Minibinder mutations against V-type ATP synthase subunit F

The target is V-type ATP synthase subunit F from Thermoprotei.

Target sequence: MSKAIFIGSDYFSGFFNLLGFSTYAYKGDCNNAIDFIEKNIESVKIVVLSRMIEPACINIIMKRLESQNVNYIIIPELSDIEKENIDEYYDRIIKTLIGM

Starting binder sequence: DPLKIFLAVLGIFFLEAAELVEEKAEETGLEPTEEVEEVRRYFKEFAERAQKLVKERFSDDIIKEVEERAENFANDLKEVAEENSQ

Folding the sequences together gives this model.
Amino acid sequence: MSKAIFIGSDYFSGFFNLLGFSTYAYKGDCNNAIDFIEKNIESVKIVVLSRMIEPACINIIMKRLESQNVNYIIIPELSDIEKENIDEYYDRIIKTLIGM
Amino acid sequence: DPLKIFLAVLGIFFLEAAELVEEKAEETGLEPTEEVEEVRRYFKEFAERAQKLVKERFSDDIIKEVEERAENFANDLKEVAEENSQ
């Protein structure tokens, strides 16, 4: 059981594994991602979620983590930041996360 | 201003994560893969730019709250990294 988990692109897995995270490569399979969280829900302190996860799935995961008082953060994918101005990237993330 | 706080916390998280990976590489003497190094440099650069934006666009009150929240994430991150560095 892990104290830190990452769900997102496999590209980031090595980085997060070095930090001690258990990682799950997301492939559009929300139910499997939720199962991964549930396996670790009693031990986890921090969850990192990739923006690649669709809004409906993110919302389900956020509600579950909030009900358990688990700290979480949603991060951009590598390509998003390389292609765009950081301000424009943050504006898009903000609109997605808070429904604006 | 939850939005401004979230953006600032995101930037600080990337900075702490990139620094911890560098520290672990030094502790173990193991050379990270090319992919891990690219991600580390990427997060460090992103964090530096985010931190600059925070200081340019946010008030001192918001910056203080961001630092407090970022410390909570950083402490959790350090704890996980220390347990993995046995």

All structures and rankings here come from computational prediction, and none reflects a measured affinity.

Trial 1 makes the mutation Val39Thr in the binder's second helix. It ranks higher than the starting design and becomes the parent sequence. Threonine keeps valine's branched shape and its contacts with target Phe12 and Phe15, but lets go of target Tyr11. Further along the helix, binder Phe43 reaches target Ile75 and binder Phe46 reaches target Pro76. The benefit may come from this resettling, since the new hydroxyl shows no hydrogen bond to the target.

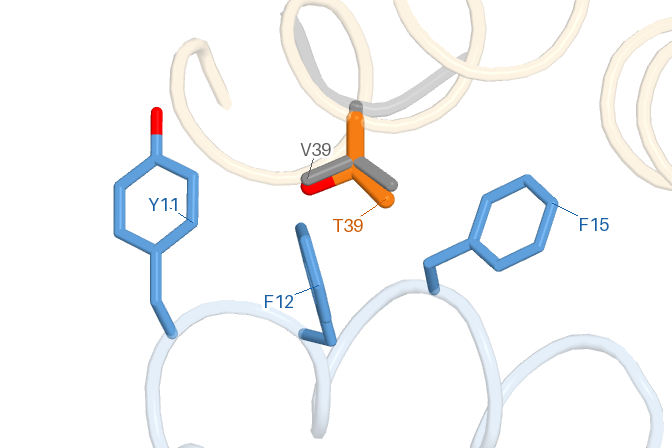
Val39Thr beside target Tyr11, Phe12 and Phe15, with the old side chain in gray, the new one in orange and target residues in blue. These views use one predicted model apiece and draw its polar contacts as dashes; some don't hold up in repeat predictions, and the text doesn't count them.

Trial 2 combines Tyr42Phe and Phe46Leu, both in the second helix. The pair ranks far higher, and both are kept. Without its hydroxyl, the ring at 42 still lies against target Leu78 and Ile81 and adds Phe12, all nonpolar partners. The smaller Leu46 gives up target Ile86, retains Pro76, Tyr89 and Tyr90, and gains a backbone hydrogen bond with Tyr90. A closer hydrophobic fit is plausible, though neither mutation can be credited alone.

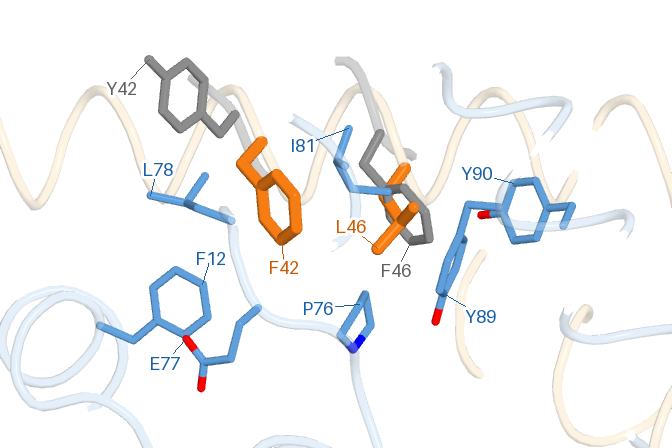
Tyr42Phe and Phe46Leu with target Phe12, Pro76, Leu78, Ile81, Tyr89 and Tyr90.

Trial 3 introduces Val21Ala, Glu34Lys and Ile63Val. The result ranks far lower, so the parent sequence stands. In the first helix, binder Val21 spans target Phe15, Leu18 and Leu19, whereas alanine reaches only Phe15. Binder Glu34 only grazes target Tyr11, and neither Lys34 nor either residue at loop position 63 has a lasting target contact. The uncovered leucines are the most visible cost, but the other mutations may contribute.

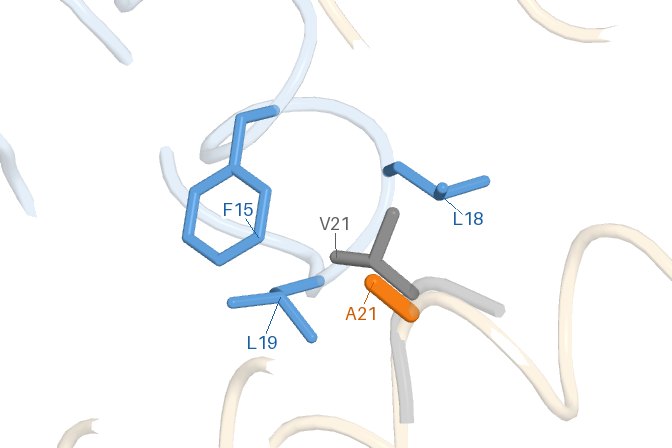
Val21Ala with target Phe15, Leu18 and Leu19.

Trial 4 tests Gln51Glu, which ranks far lower and is dropped. Neither side chain at this second-helix position stays in touch with the target. The neighboring interface shifts, with binder Leu10 leaving target Tyr90 and binder Leu46 leaving target Tyr89. The added negative charge might act indirectly, but the contacts do not explain so large a fall.

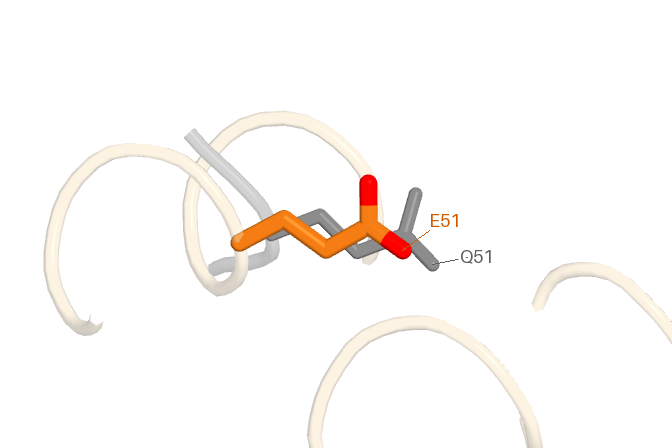
Gln51Glu, with no target residue close enough to be drawn.

In trial 5, Phe14Gly ranks lower than the parent sequence and is set aside. The first-helix ring rests among target Phe16, Val48, Ile73 and Ile75, and glycine holds none of them. Binder Phe13 takes over target Phe16 and Val48, which may soften the loss. Glycine also tends to destabilize helices, so both packing and helix stability could suffer.

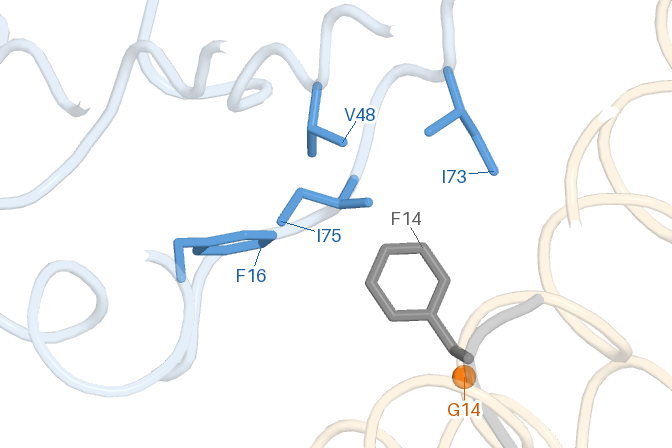
Phe14Gly with target Phe16, Val48, Ile73 and Ile75.

Trial 6 pairs Glu35Pro with Ala50Leu in the second helix. This design ranks lower and is not kept. Proline preserves the contact with target Tyr11, although it constrains the backbone. Leucine at 50 meets target Ile94 in place of alanine's partner, Tyr90, and binder Phe14 loses target Phe16 and Val48. The larger side chain may disturb how the helices sit, but its effect cannot be separated from proline's.

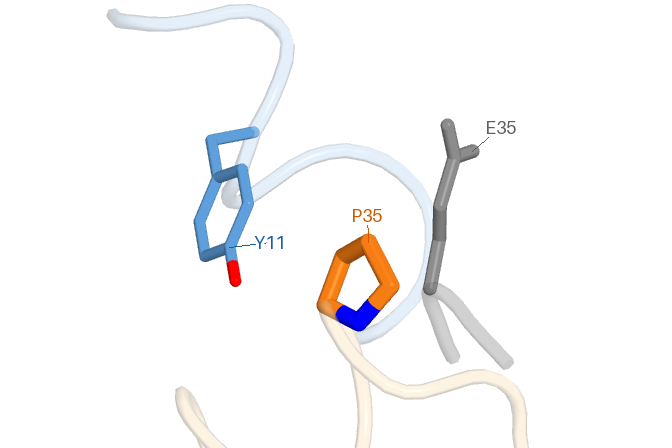
Glu35Pro beside target Tyr11.

Trial 7 brings together Leu3Val, Leu10His and Phe73Tyr. The combination ranks higher and becomes the parent sequence. In the first helix, position 3 moves from target Ile94 to Leu97. Binder Leu10 makes only nonpolar contacts, with target Ile73 and Tyr90, while His10 lies against target Ile75 and hydrogen-bonds to Tyr90 and the backbone of Ile74. In the third helix, binder Tyr73 keeps target Asn71, trading Ile46 and Tyr72 for Ile73. Pairing with the backbone of a target strand is an attractive explanation, though histidine is not tested alone.

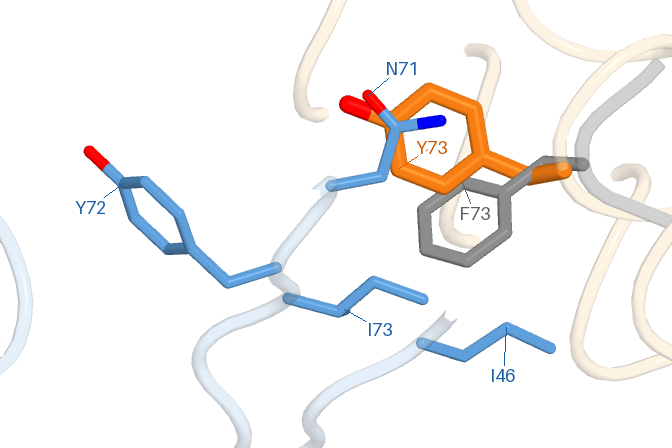
Phe73Tyr with target Ile46, Asn71, Tyr72 and Ile73.

Trial 8 applies Phe43Glu and the reversion Tyr73Phe. It ranks far lower, and both are discarded. Binder Phe43 nestles among target Phe12, Phe15, Phe16 and Ile75, of which glutamate retains only Phe15. Binder Phe73 regains target Ile46, but binder His10 loses its hydrogen bond to the target backbone. Replacing a ring with a charge in such a hydrophobic pocket is probably the larger penalty.

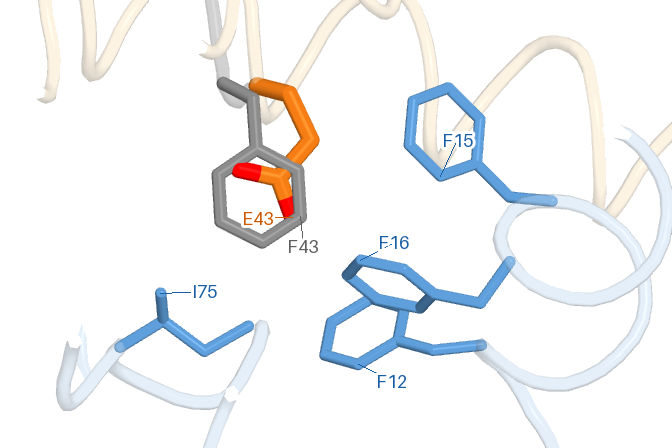
Phe43Glu with target Phe12, Phe15, Phe16 and Ile75.

Trial 9 makes the single mutation Leu20Asp in the first helix and ranks far lower, leaving the parent sequence unchanged. Leucine sits against target Leu19, which the short, charged aspartate hardly reaches. Binder Val36 also loses target Leu18, and binder Leu77 loses target Phe21. This part of the target appears to need nonpolar cover, and aspartate's poor helix propensity may add to the cost.

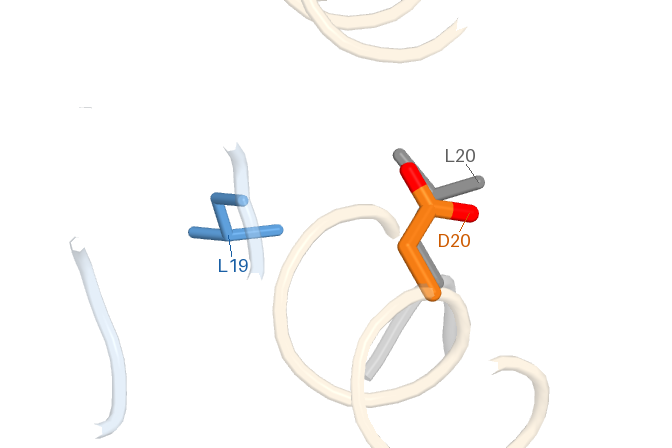
Leu20Asp beside target Leu19.

Trial 10 carries Leu46Phe, Asp76Gln and Leu77Trp. Together they rank far lower and are not retained. Phenylalanine at 46 keeps leucine's contacts and adds target Ile81 and Tyr89. In the third helix, Gln76 exchanges contact with target Ile46 for a hydrogen bond to Asn71, and Trp77 turns from target Leu19 and Phe21 toward Ile46. Binder His10, Phe14 and Tyr73 each lose a partner, suggesting that the bulkier side chains displace packing elsewhere.

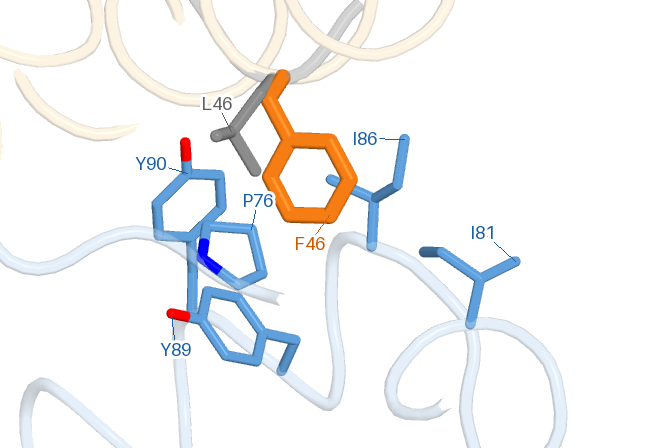
Leu46Phe with target Pro76, Ile81, Ile86, Tyr89 and Tyr90.

Trial 11 introduces Ala25Leu, Pro32Ala and Asp76Ile. This set ranks higher, and all three enter the parent sequence. Leucine at 25 extends from the first helix to target Leu18, which alanine does not reach. Isoleucine at 76 replaces a charge beside target Ile46 and also touches Asn71. Loop position 32 stays clear of the target. Broader hydrophobic cover is the likely benefit, even though binder His10 loses its hydrogen bond to target Tyr90.

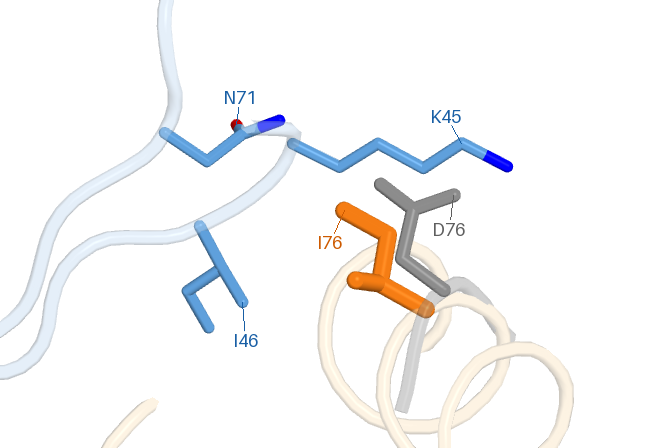
Asp76Ile with target Lys45, Ile46 and Asn71.

With Val9Ile and Leu53Met, trial 12 ranks higher, and both mutations carry forward. Isoleucine at 9 only brushes target Ile73, a weaker contact than valine's. In the second helix, the flexible Met53 keeps target Tyr90 and extends to Asp87, while binder Arg57 forms a salt bridge with target Asp91. The visible gains therefore lie along this target helix, although the share due to each mutation is unknown.

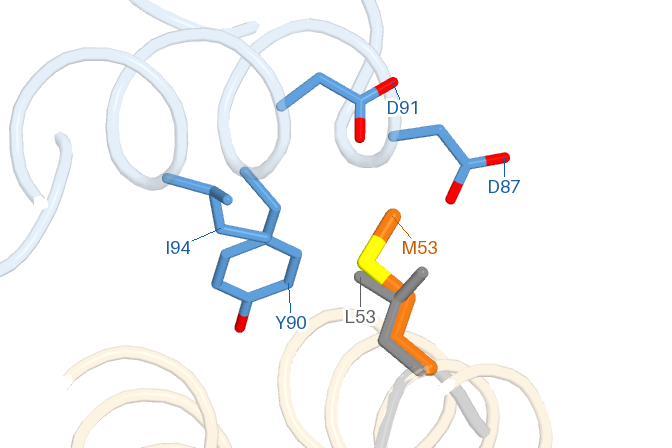
Leu53Met with target Asp87, Tyr90, Asp91 and Ile94.

Trial 13 combines Val3Ala, Phe6Tyr and Val21Ala, all in the first helix. It ranks lower, and the parent sequence stays. Ala3 keeps target Ile94 and adds Ile98. Binder Phe6 lies across target Tyr90, Ile93 and Leu97, but tyrosine holds only Leu97. Ala21 again gives up target Leu18 and Leu19, and binder Leu20 and Val36 lose their hold on these leucines as well. Thinner packing at either end of the helix could account for the decline.

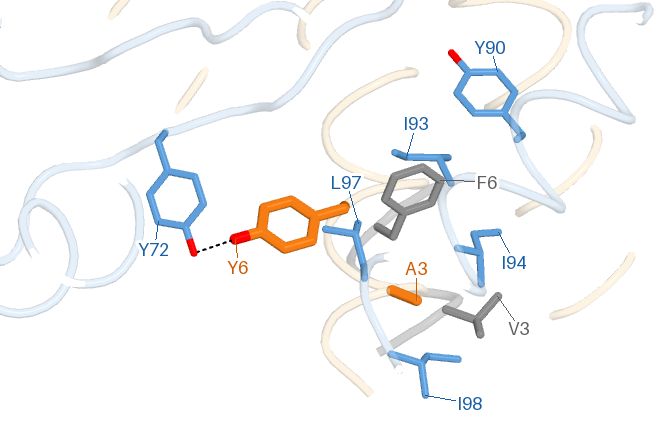
Phe6Tyr and Val3Ala with target Tyr90, Ile93, Ile94, Leu97 and Ile98.

Trial 14 pairs Val21Lys with Glu83Met. The design ranks far lower and is dropped. Lysine keeps only target Phe15, bringing a charge near the two leucines that valine covers. In the third helix, methionine still touches target Lys3 but cannot form glutamate's salt bridge with it. Each mutation removes a chemically well-matched contact, so both may contribute.

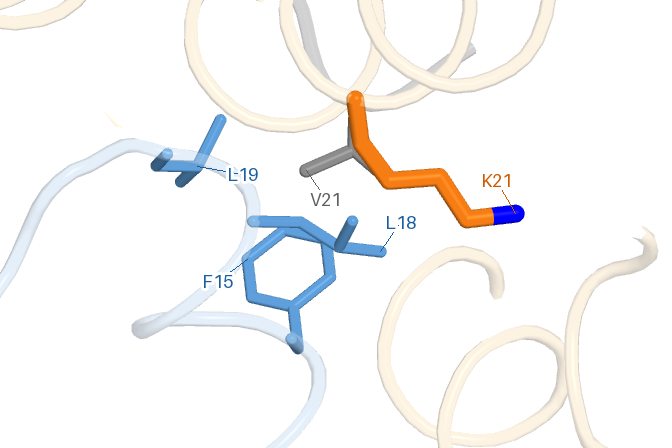
Val21Lys with target Phe15, Leu18 and Leu19.

In trial 15, Val21Ala and Ala50Leu together rank lower, and neither is kept. Ala21 once more holds only target Phe15, and binder Leu20 and Val36 again part from target Leu19 and Leu18. Leu50 touches target Tyr90, as alanine does, while binder Leu7 loses that ring. The recurring pattern suggests that Val21 supports its neighbors' packing, though it is never mutated alone.

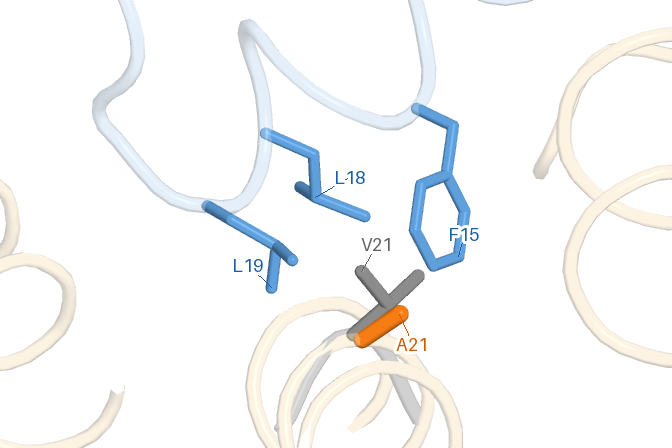
Val21Ala with target Phe15, Leu18 and Leu19.

Trial 16 tests Glu35Trp, Ala50Phe and Val80Phe. It ranks far lower, so the parent sequence is retained. Trp35 adds target Gly14 to Tyr11, and Phe50 still meets only target Tyr90. In the third helix, Phe80 spreads beyond target Ala4 and Gly20 to Ser2, Lys3 and Phe21. However, binder Leu7 loses target Tyr90 and Ile94, and binder Leu46 loses its backbone hydrogen bond with Tyr90. The rings may gain local contacts while crowding the interface around that tyrosine.

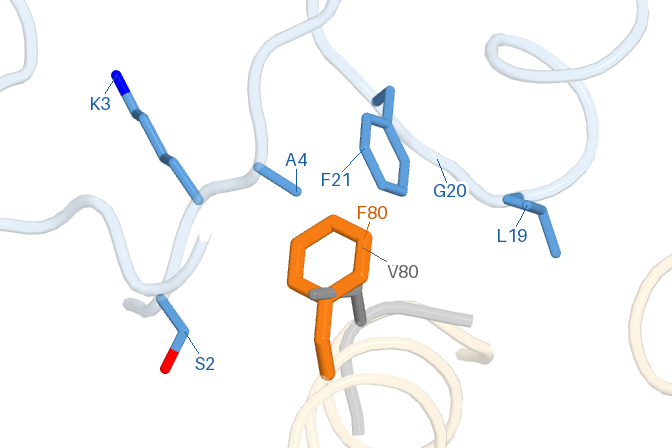
Val80Phe with target Ser2, Lys3, Ala4, Leu19, Gly20 and Phe21.

Trial 17 introduces His10Tyr and Val21Phe, which rank far lower and are discarded. Tyr10 preserves the contact with target Ile73 and the hydrogen bond to the Ile74 backbone, and extends to Tyr89 and Tyr90, while binder Phe6 loses Tyr90. Phe21 keeps target Phe15 and Leu18 but misses Leu19, and binder Leu20 and Val36 lose their leucine partners. The larger rings seem to compete with their neighbors, and keeping the hydrogen bond does not rescue the design.

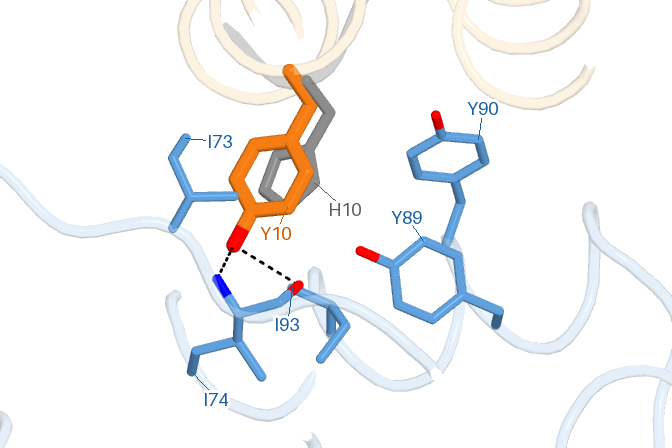
His10Tyr with target Ile73, Ile74, Tyr89, Tyr90 and Ile93.

Trial 18 makes Ala47Leu and Arg57Ile in the second helix. The pair ranks far lower and is set aside. Position 47 has no lasting target contact with either side chain. Isoleucine at 57 gives up the salt bridge with target Asp91 for a glancing touch on Ile94, and binder Met53 loses target Asp87. The missing charge pair is a plausible cause, although leucine at 47 could also disturb the binder's own packing.

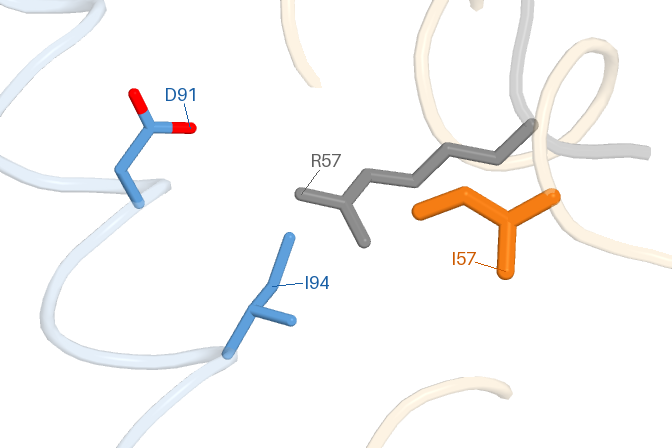
Arg57Ile with target Asp91 and Ile94.

Trial 19 combines Phe6Tyr with Ala17Asn and ranks far lower, so neither is adopted. This time Tyr6 keeps phenylalanine's contacts with target Tyr90, Ile93 and Leu97. In the middle of the first helix, Asn17 retains target Phe15 and adds Leu19. Lost contacts explain little here. Both mutations put polar groups against largely nonpolar surfaces, where shedding water may cost more than it returns.

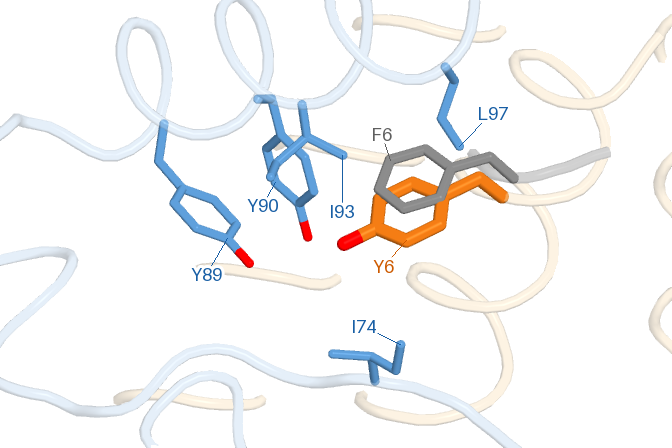
Phe6Tyr with target Ile74, Tyr89, Tyr90, Ile93 and Leu97.

The best design is the parent sequence from trial 12, carrying Leu3Val, Val9Ile, Leu10His, Ala25Leu, Pro32Ala, Val39Thr, Tyr42Phe, Phe46Leu, Leu53Met, Phe73Tyr and Asp76Ile. It ranks far higher than the start, and its interface is predicted with confidence.

Final binder sequence: DPVKIFLAIHGIFFLEAAELVEEKLEETGLEATEEVEETRRFFKELAERAQKMVKERFSDDIIKEVEERAENYANILKEVAEENSQ

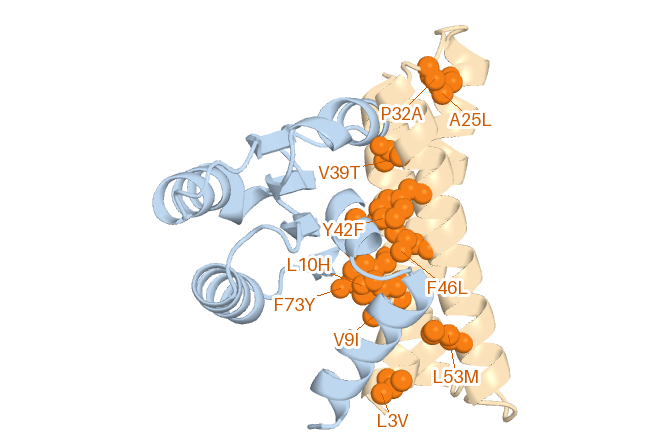
The whole final complex, with the target in pale blue, the binder in pale orange and side chains that differ from the start as orange spheres.

Against this target, the predictions favor broad, closely fitted hydrophobic cover. Binder Phe13, Phe14, Phe42 and Phe43 supply rings for the surface formed by target Phe12, Phe15, Phe16, Val48, Ile73, Ile75 and Leu78. Aliphatic side chains at binder 20, 21 and 25 cover target Leu18 and Leu19, and binder Ile76 suits target Ile46. Around target Tyr90 and its helix, the preferred set is binder Phe6, Leu46, a small Ala50 and Met53.

Polar residues are favored where they have partners: binder His10 with the backbone of target Ile74, binder Arg57 with target Asp91, and binder Glu83 with target Lys3. Binder Thr39 is preferred to valine beside target Phe12 and Phe15.

The predictions disfavor glycine at binder 14, aspartate at 20 and glutamate at 51, each tested alone. With less certainty, because they come in combinations, they also disfavor charges at binder 21 or 43, added polar groups at 6 or 17, shrinking Val21, and bulkier side chains at 10, 21, 46, 50, 77 or 80, which can add contacts while the design as a whole ranks lower.